User: The target is thioredoxin from Hyphomicrobiales: MTEKRRVVCPNCDSINAVPTDRPAEAAKCGRCHAKLFQGFPIDLSSERLERHVANSDIPIVVDFWAPWCGPCRAMGPIYAQTTKSIEPRVRFAKVNVDENPQAAARYSIQGIPALVAFREGKVVARQAGLTDAQALRGWVERLAA
The starting minibinder is: SLSEDEKEFLALYRIYFNTLRARYPGKIAEEIFDEYYKDLKKKYPNLDSERLFRNFLKRELAKQ

Predicted complex (target, then binder):
């Protein structure tokens, strides 16, 4: 029996069972046919974040940010580049705290940019923002290991 | 106990205060908050925003 992992679709939030013996980067959503890994971070609302966290068998990293935050904007391109190089091993998401205060409250975000990592529905790591590309990549690689 | 809207309001204040204090350590808190506070009042028009803000500020100043 082929082992499968649940991957939440970045477009429609449908749960997809992706076989572990096939390349995940080519996988498409069974409902909406979007690629499950598009090579860039997905923007999630508080509600969508909870669905992704609850239903994902791969680690999720979330960048909590806001438009008024200069370091957050500086981290954006670095975060996108890291996403492209590490997917499909990790789902990369962004949450705008001004638009999503419920998530900011739920995860006790103290300041931004803030990185929160999830595995198996639980917070497993937190990191104040990293605007150095090597530091960010190192932090995510340790999560993916 | 705090309502869900009160928790959200305070979370946004906490994030804004902590983030901007770290970047602008010489700026006074009132300057940092004026621009954001008006937006938050519009977002949560039914909260006693000034009481929540005063209590938040007292706690943050007490940590120093």
């Amino acid at each position: 029996m082929t082992e499968k992992r649940r991957v939440v679709c970045p477009n429609c939030d449908s749960i997809n069972a992706v076989p572990t013996d096939r390349p995940a980067e080519a996988a498409k959503c069974g409902r909406c046919h979007a690629k499950l890994f598009q090579g860039f971070p997905i923007d999630l609302s508080s509600e969508r974040l909870e669905r992704h966290v609850a239903n994902s068998d791969i680690p999720i990293v979330v960048d909590f940010w806001a438009p008024w935050c200069g370091p957050c904007r500086a981290m954006g391109p670095i975060y996108a580049q890291t996403t492209k190089s590490i997917e499909p091993r990790v789902r990369f998401a962004k949450v705008n705290v001004d638009e999503n205060p419920q998530a900011a409250a739920r995860y006790s975000i103290q300041g931004i940019p803030a990185l929160v990592a999830f595995r198996e529905g639980k917070v497993v790591a937190r990191q104040a923002g990293l605007t150095d590309a090597q530091a960010l990549r190192g932090w995510v690689e340790r999560l993916a290991a | 106990s705090l309502s869900e809207d009160e928790k959200e309001f305070l979370a946004l204040y906490r994030i804004y205060f902590n983030t901007l204090r770290a970047r602008y350590p010489g700026k006074i808190a009132e300057e940092i908050f004026d621009e954001y506070y008006k937006d938050l009042k519009k977002k949560y028009p039914n909260l006693d925003s000034e009481r929540l803000f005063r209590n938040f500020l007292k706690r943050e100043l007490a940590k120093q």
Where do they meet?

Model: The binder's first helix lies across target Trp68, the stretch from Val97 to Ala105, and the loop from Ile109 to Ile112. Its second helix reaches Trp68 and Asp98. The binder has 64 residues, so any higher number here belongs to the target. All structures and binding outcomes are computed, not measured.

User: Is Lys7 to Leu, with Leu12 to Phe and Arg14 to Gln, an upgrade over the starting parent?

Model: No, it's a large predicted downgrade. In the parent's first helix, Lys7 grazes Ala105, Leu12 rests on Val97 and Pro101, and Arg14 hydrogen-bonds to Gln110 and the Ile109 backbone. The variant can't be placed reliably on the target, so its contacts are unknown, and no single swap takes the blame.

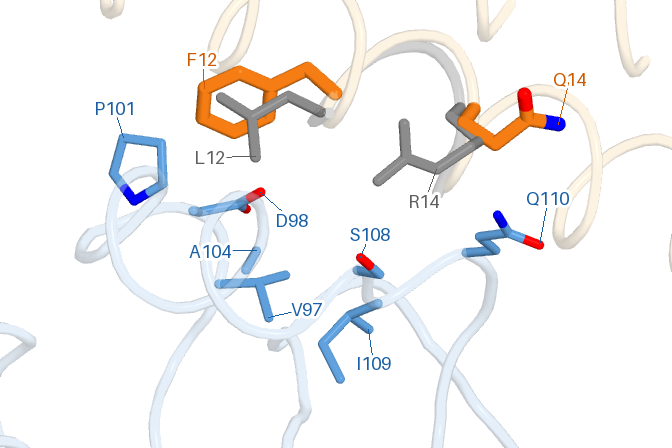
Leu12 to Phe and Arg14 to Gln near Val97, Pro101 and Gln110, with old side chains gray, new ones orange and target residues blue. Each close-up shows one of several predicted models, with close polar atoms joined by dashes; a bond that most other predictions lack is treated as absent in the text.

User: Would a variant with Glu8 to Val, Leu12 to Ile and Arg14 to His be preferred?

Model: No, the parent is predicted to bind far better. Val8 still meets Pro101 and Gln102, but Ile12 loses Val97, and His14 touches Gln110 without arginine's hydrogen bonds. Binder Lys43 also releases the Asp98 backbone. Any of these losses could contribute.

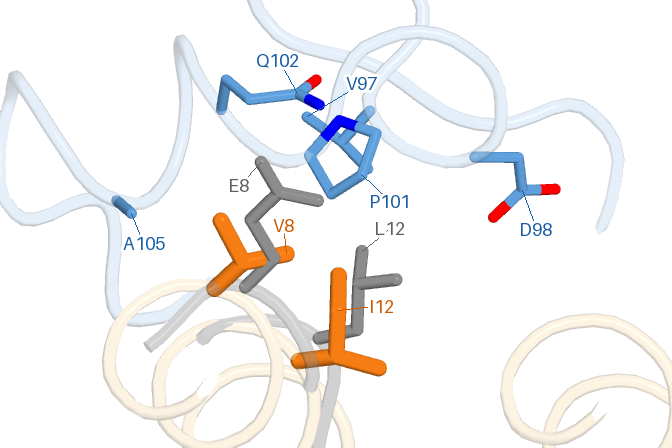
Glu8 to Val and Leu12 to Ile beside Val97, Pro101 and Gln102.

User: Before I order Asn18 to Tyr, does it hurt binding?

Model: No, it's predicted to be essentially neutral. Asn18, on the first helix, lies against Gln110 and hydrogen-bonds to its backbone. Tyrosine keeps only the packing, which suggests that bond is dispensable.

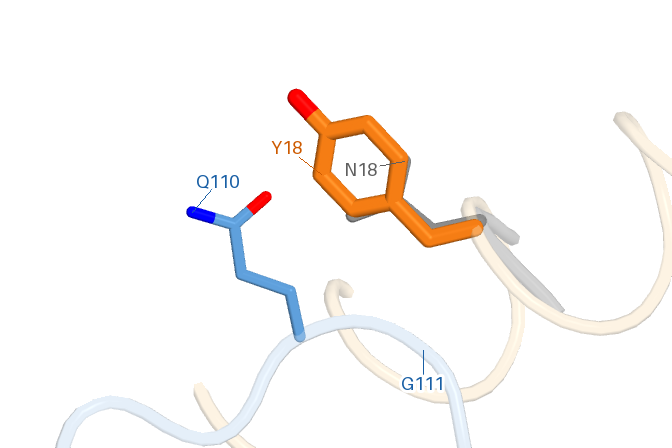
Asn18 to Tyr beside Gln110 and Gly111.

User: Is Lys43 to Asn an upgrade?

Model: No, it's a predicted downgrade. Lys43 reaches from the second helix to hydrogen-bond with the Asp98 backbone. Asparagine makes no lasting target contact, probably because it is too short to span the gap.

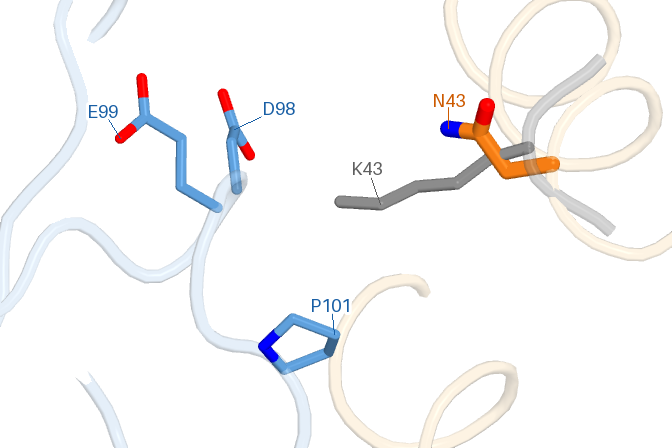
Lys43 to Asn near Asp98 and Pro101.

User: Would Ala22 to Lys be preferred over the parent?

Model: No, neither is expected to bind better. This first-helix position stays off the target with either side chain, so the added charge has no evident partner there.

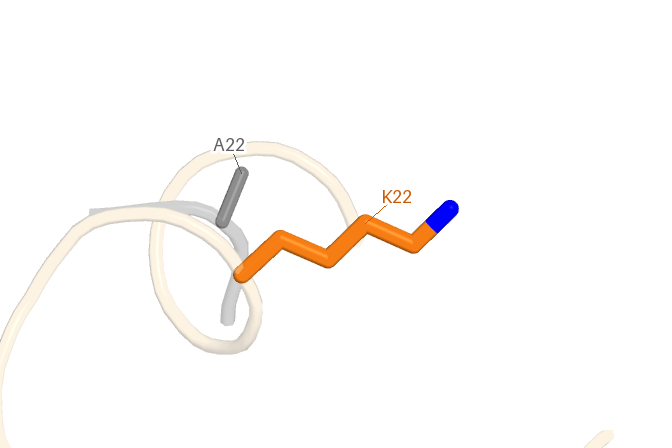
Ala22 to Lys, with no target residue close enough to draw.

User: Does Leu12 to Ile alone hurt binding?

Model: Yes, predicted binding suffers. Both side chains touch Val97 and Pro101, while the hydrogen bond to Asp98 passes from binder Tyr36 to Tyr16. These contacts don't explain the loss. Isoleucine branches nearer the backbone and may suit this helical position less well.

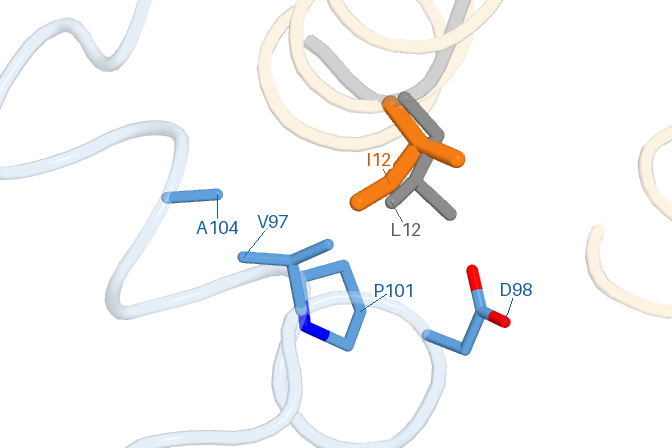
Leu12 to Ile beside Val97 and Pro101.

User: Is combining Leu12 to Tyr, Asn18 to Thr and Tyr44 to Thr an upgrade?

Model: No, the prediction is a steep downgrade. The parent sets Leu12 against Val97 and Pro101 and Asn18 against Gln110, while Tyr44, in a loop, brushes Pro101. No dependable bound arrangement emerges for the variant. An aromatic ring at position 12 may crowd the interface, though neither Phe nor Tyr is tried there alone.

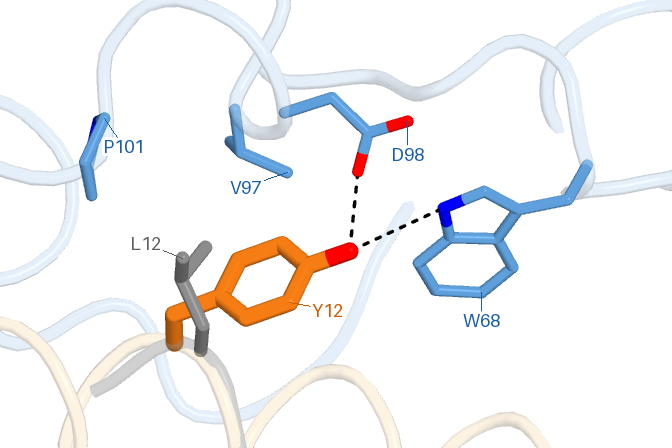
Leu12 to Tyr near Trp68, Val97 and Pro101.

User: Would Asn18 to His be preferred for engaging the target?

Model: No, modelled binding is about equal. Like tyrosine, histidine stays against Gln110 and gives up asparagine's backbone hydrogen bond. The starting design remains the parent.

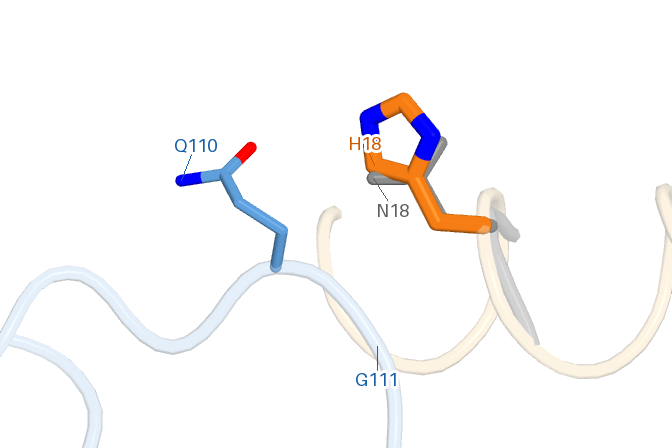
Asn18 to His beside Gln110 and Gly111.

User: Before Tyr36 to Lys goes on the order sheet, does it hurt?

Model: No, it helps predicted binding greatly, and this variant becomes the parent. On the second helix, Tyr36 leans on Trp68 and hydrogen-bonds to Asp98. Lysine keeps the Trp68 contact and forms a salt bridge with Asp98, which also gains a hydrogen bond from binder Tyr16. A flexible hydrocarbon chain with a positive tip plausibly suits a site where a ring neighbors an acid.

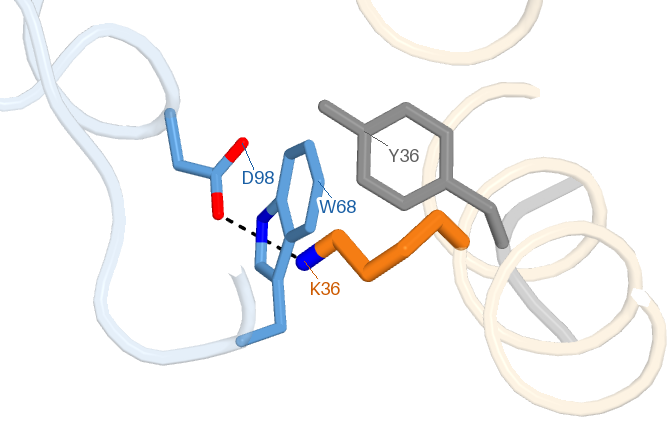
Tyr36 to Lys beside Trp68 and Asp98.

User: Is Arg23 to Met, with Phe33 to Ile and Lys43 to Arg, an upgrade on that parent?

Model: Yes, it's a predicted upgrade, and all three swaps carry forward. In the parent's first helix, Arg23 touches Gly111 and hydrogen-bonds to the backbones of Ile112 and Pro113. Met23 instead settles against Cys69 and Pro71, a reasonable home for a nonpolar chain. Arg43 keeps the Asp98 backbone bond and adds contact with Pro101, while position 33, on the second helix, stays off the target. The credit can't be divided. The Lys36 salt bridge disappears, so it may not be the whole reason lysine helps.

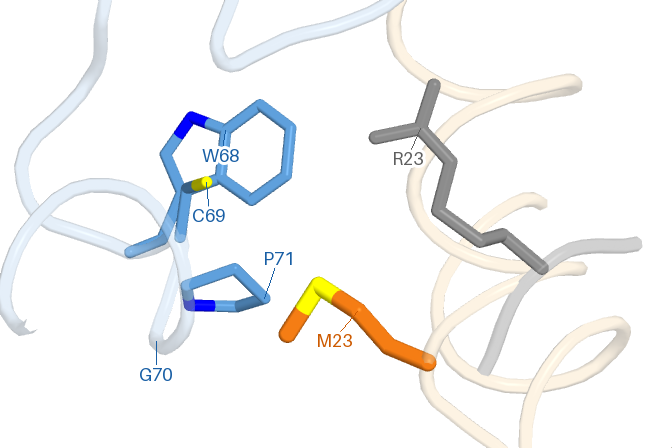
Arg23 to Met near Cys69 and Pro71, with the old binder laid onto the new pose.

User: Would Lys7 to Ile be preferred?

Model: No, neither version has a predicted edge. Both side chains only skim Ala105, so trading charge for hydrophobic bulk probably buries little surface.

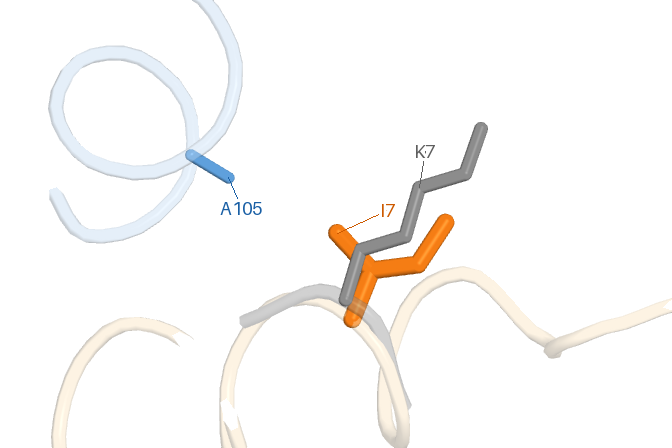
Lys7 to Ile near Ala105.

User: Does Glu8 to Asn cost any binding?

Model: No, the computed effect is essentially neutral. Asparagine keeps glutamate's contacts with Pro101 and Gln102 but drops its hydrogen bond to Gln102, which apparently adds little.

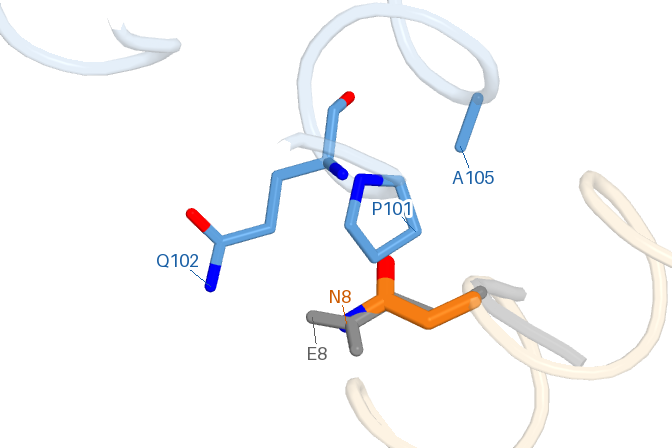
Glu8 to Asn beside Pro101 and Gln102.

User: Is Phe53 to Arg an upgrade?

Model: Yes, predicted binding improves, making this the parent. Position 53 is on the third helix, and neither residue holds a contact with the target. Binder Arg14 regains a hydrogen bond to the Ile109 backbone. The effect may be indirect, but the contacts don't show how it arises.

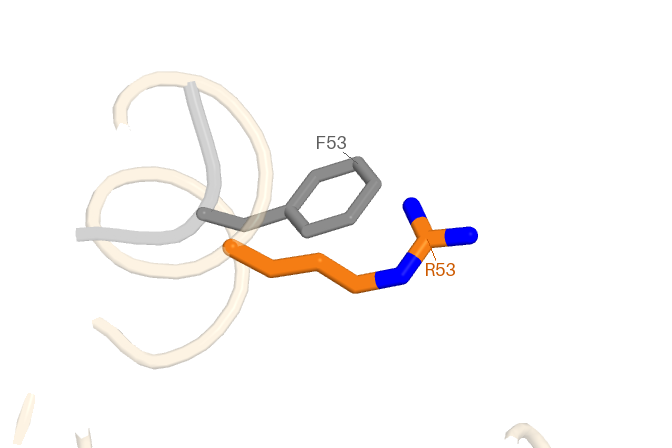
Phe53 to Arg, with no target residue near enough to show.

User: Would Glu8 to Tyr be preferred over this parent?

Model: No, they're expected to bind about equally. Tyrosine still covers Pro101 and Gln102. The hydrogen bond to Gln102 goes, as does binder Arg43's contact with Pro101, at no apparent net cost.

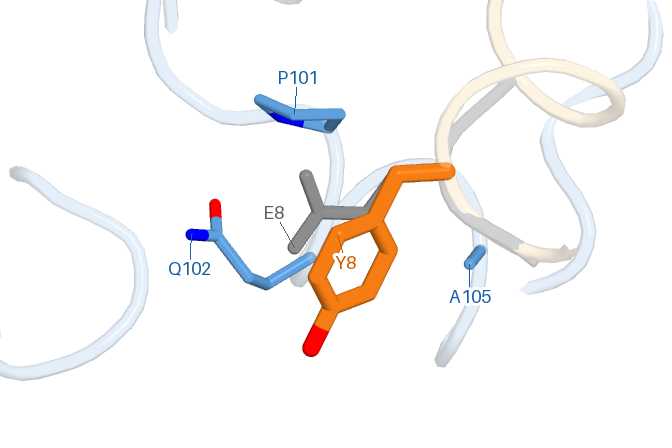
Glu8 to Tyr beside Pro101 and Gln102.

User: Before I order Glu8 to Tyr with Ile15 to Leu and Met23 to Trp, does that set hurt?

Model: Yes, modelled binding suffers. Ile15, midway along the first helix, nestles among Trp68, Val97, Ile109 and Ile112. Leucine picks up Gly111 but loses Trp68 and Ile112. Trp23 keeps Pro71 and trades Cys69 for Leu130, and binder Arg14 loses its Ile109 bond. Since Tyr8 alone is neutral, suspicion falls on position 15, position 23 or both.

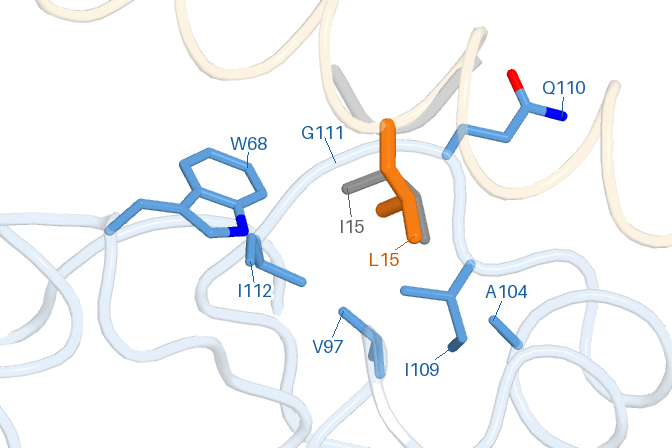
Ile15 to Leu among Trp68, Val97, Ile109 and Ile112.

User: Is Arg14 to Gln, with Asn18 to Tyr and Lys36 to Ile, an upgrade?

Model: No, it's a computed downgrade. Gln14 preserves arginine's contacts with Ile109 and Gln110. Tyr18 loses the Gln110 backbone bond, a change tolerated in the starting design. Ile36 no longer reaches Trp68, making it a plausible cause, although that swap isn't isolated.

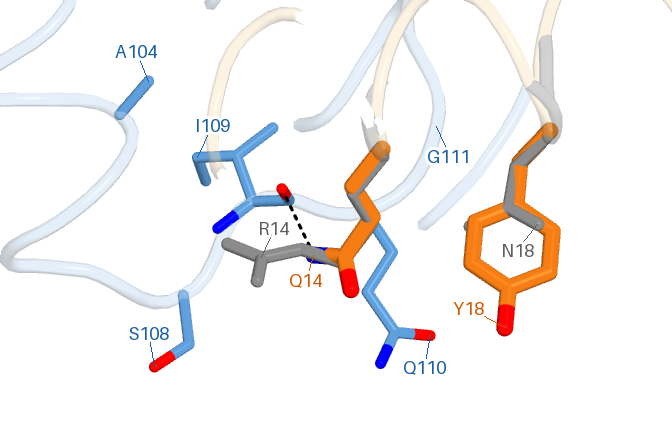
Arg14 to Gln and Asn18 to Tyr near Ile109 and Gln110.

User: Would a variant with Arg14 to Tyr, Thr19 to Phe and Arg43 to Val be preferred?

Model: No, the parent is expected to bind much better. Each swap removes a hydrogen bond to the target's backbone, at Ile109, Ile112 and Asp98 respectively. Tyr14 still touches Gln110, Phe19 on the first helix keeps Trp68 but leaves Ile112 for Cys69 and Pro71, and Val43 falls out of contact. The new packing seems a poor substitute for those polar anchors.

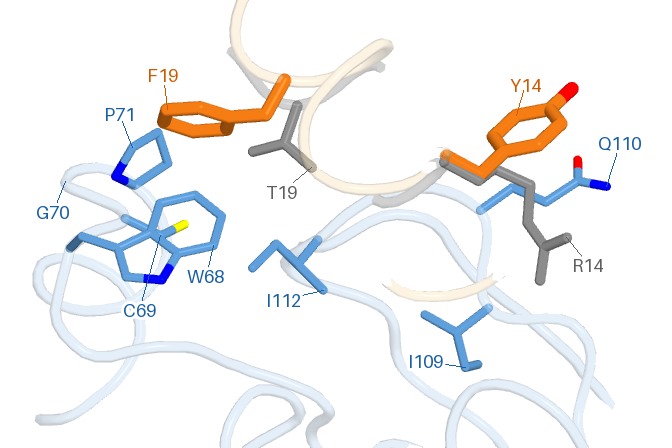
Thr19 to Phe and Arg14 to Tyr near Trp68, Pro71, Gln110 and Ile112.

User: Which design comes out best overall?

Model: The one carrying Arg23 to Met, Phe33 to Ile, Tyr36 to Lys, Lys43 to Arg and Phe53 to Arg. It is predicted to bind far better than the start, with a confidently modelled interface.
Its sequence is: SLSEDEKEFLALYRIYFNTLRAMYPGKIAEEIIDEKYKDLKKRYPNLDSERLRRNFLKRELAKQ

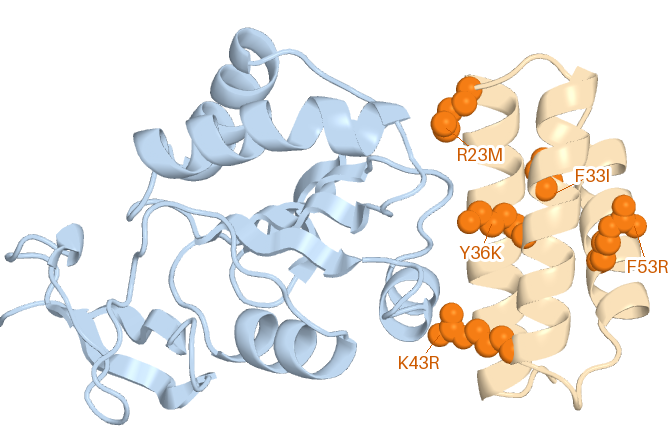
The final complex, with the target pale blue, the binder pale orange and the changed side chains as orange spheres.

User: What does this target want from a binder?

Model: The predictions favor a first helix with a closely fitted nonpolar face: Leu12 on Pro101, Ile15 between Trp68, Val97 and the Ile109 to Ile112 loop, Tyr16 and Leu20 on Trp68, and Met23 on Cys69 and Pro71. Around it they favor hydrogen-bond donors that reach the target's backbone, as Arg14, Thr19 and Arg43 do. The clearest single-swap evidence supports long, positive side chains at binder positions 36 and 43, near Asp98. Arginine at 53 is also favored, away from the interface.

Binder positions 7, 8, 18 and 22 tolerate the single swaps tried. The predictions argue against isoleucine at 12 and short side chains at 43. Less certainly, because the evidence comes from combined swaps, they also discourage rings at 12, 14 and 19, leucine at 15, tryptophan at 23 and isoleucine at 36.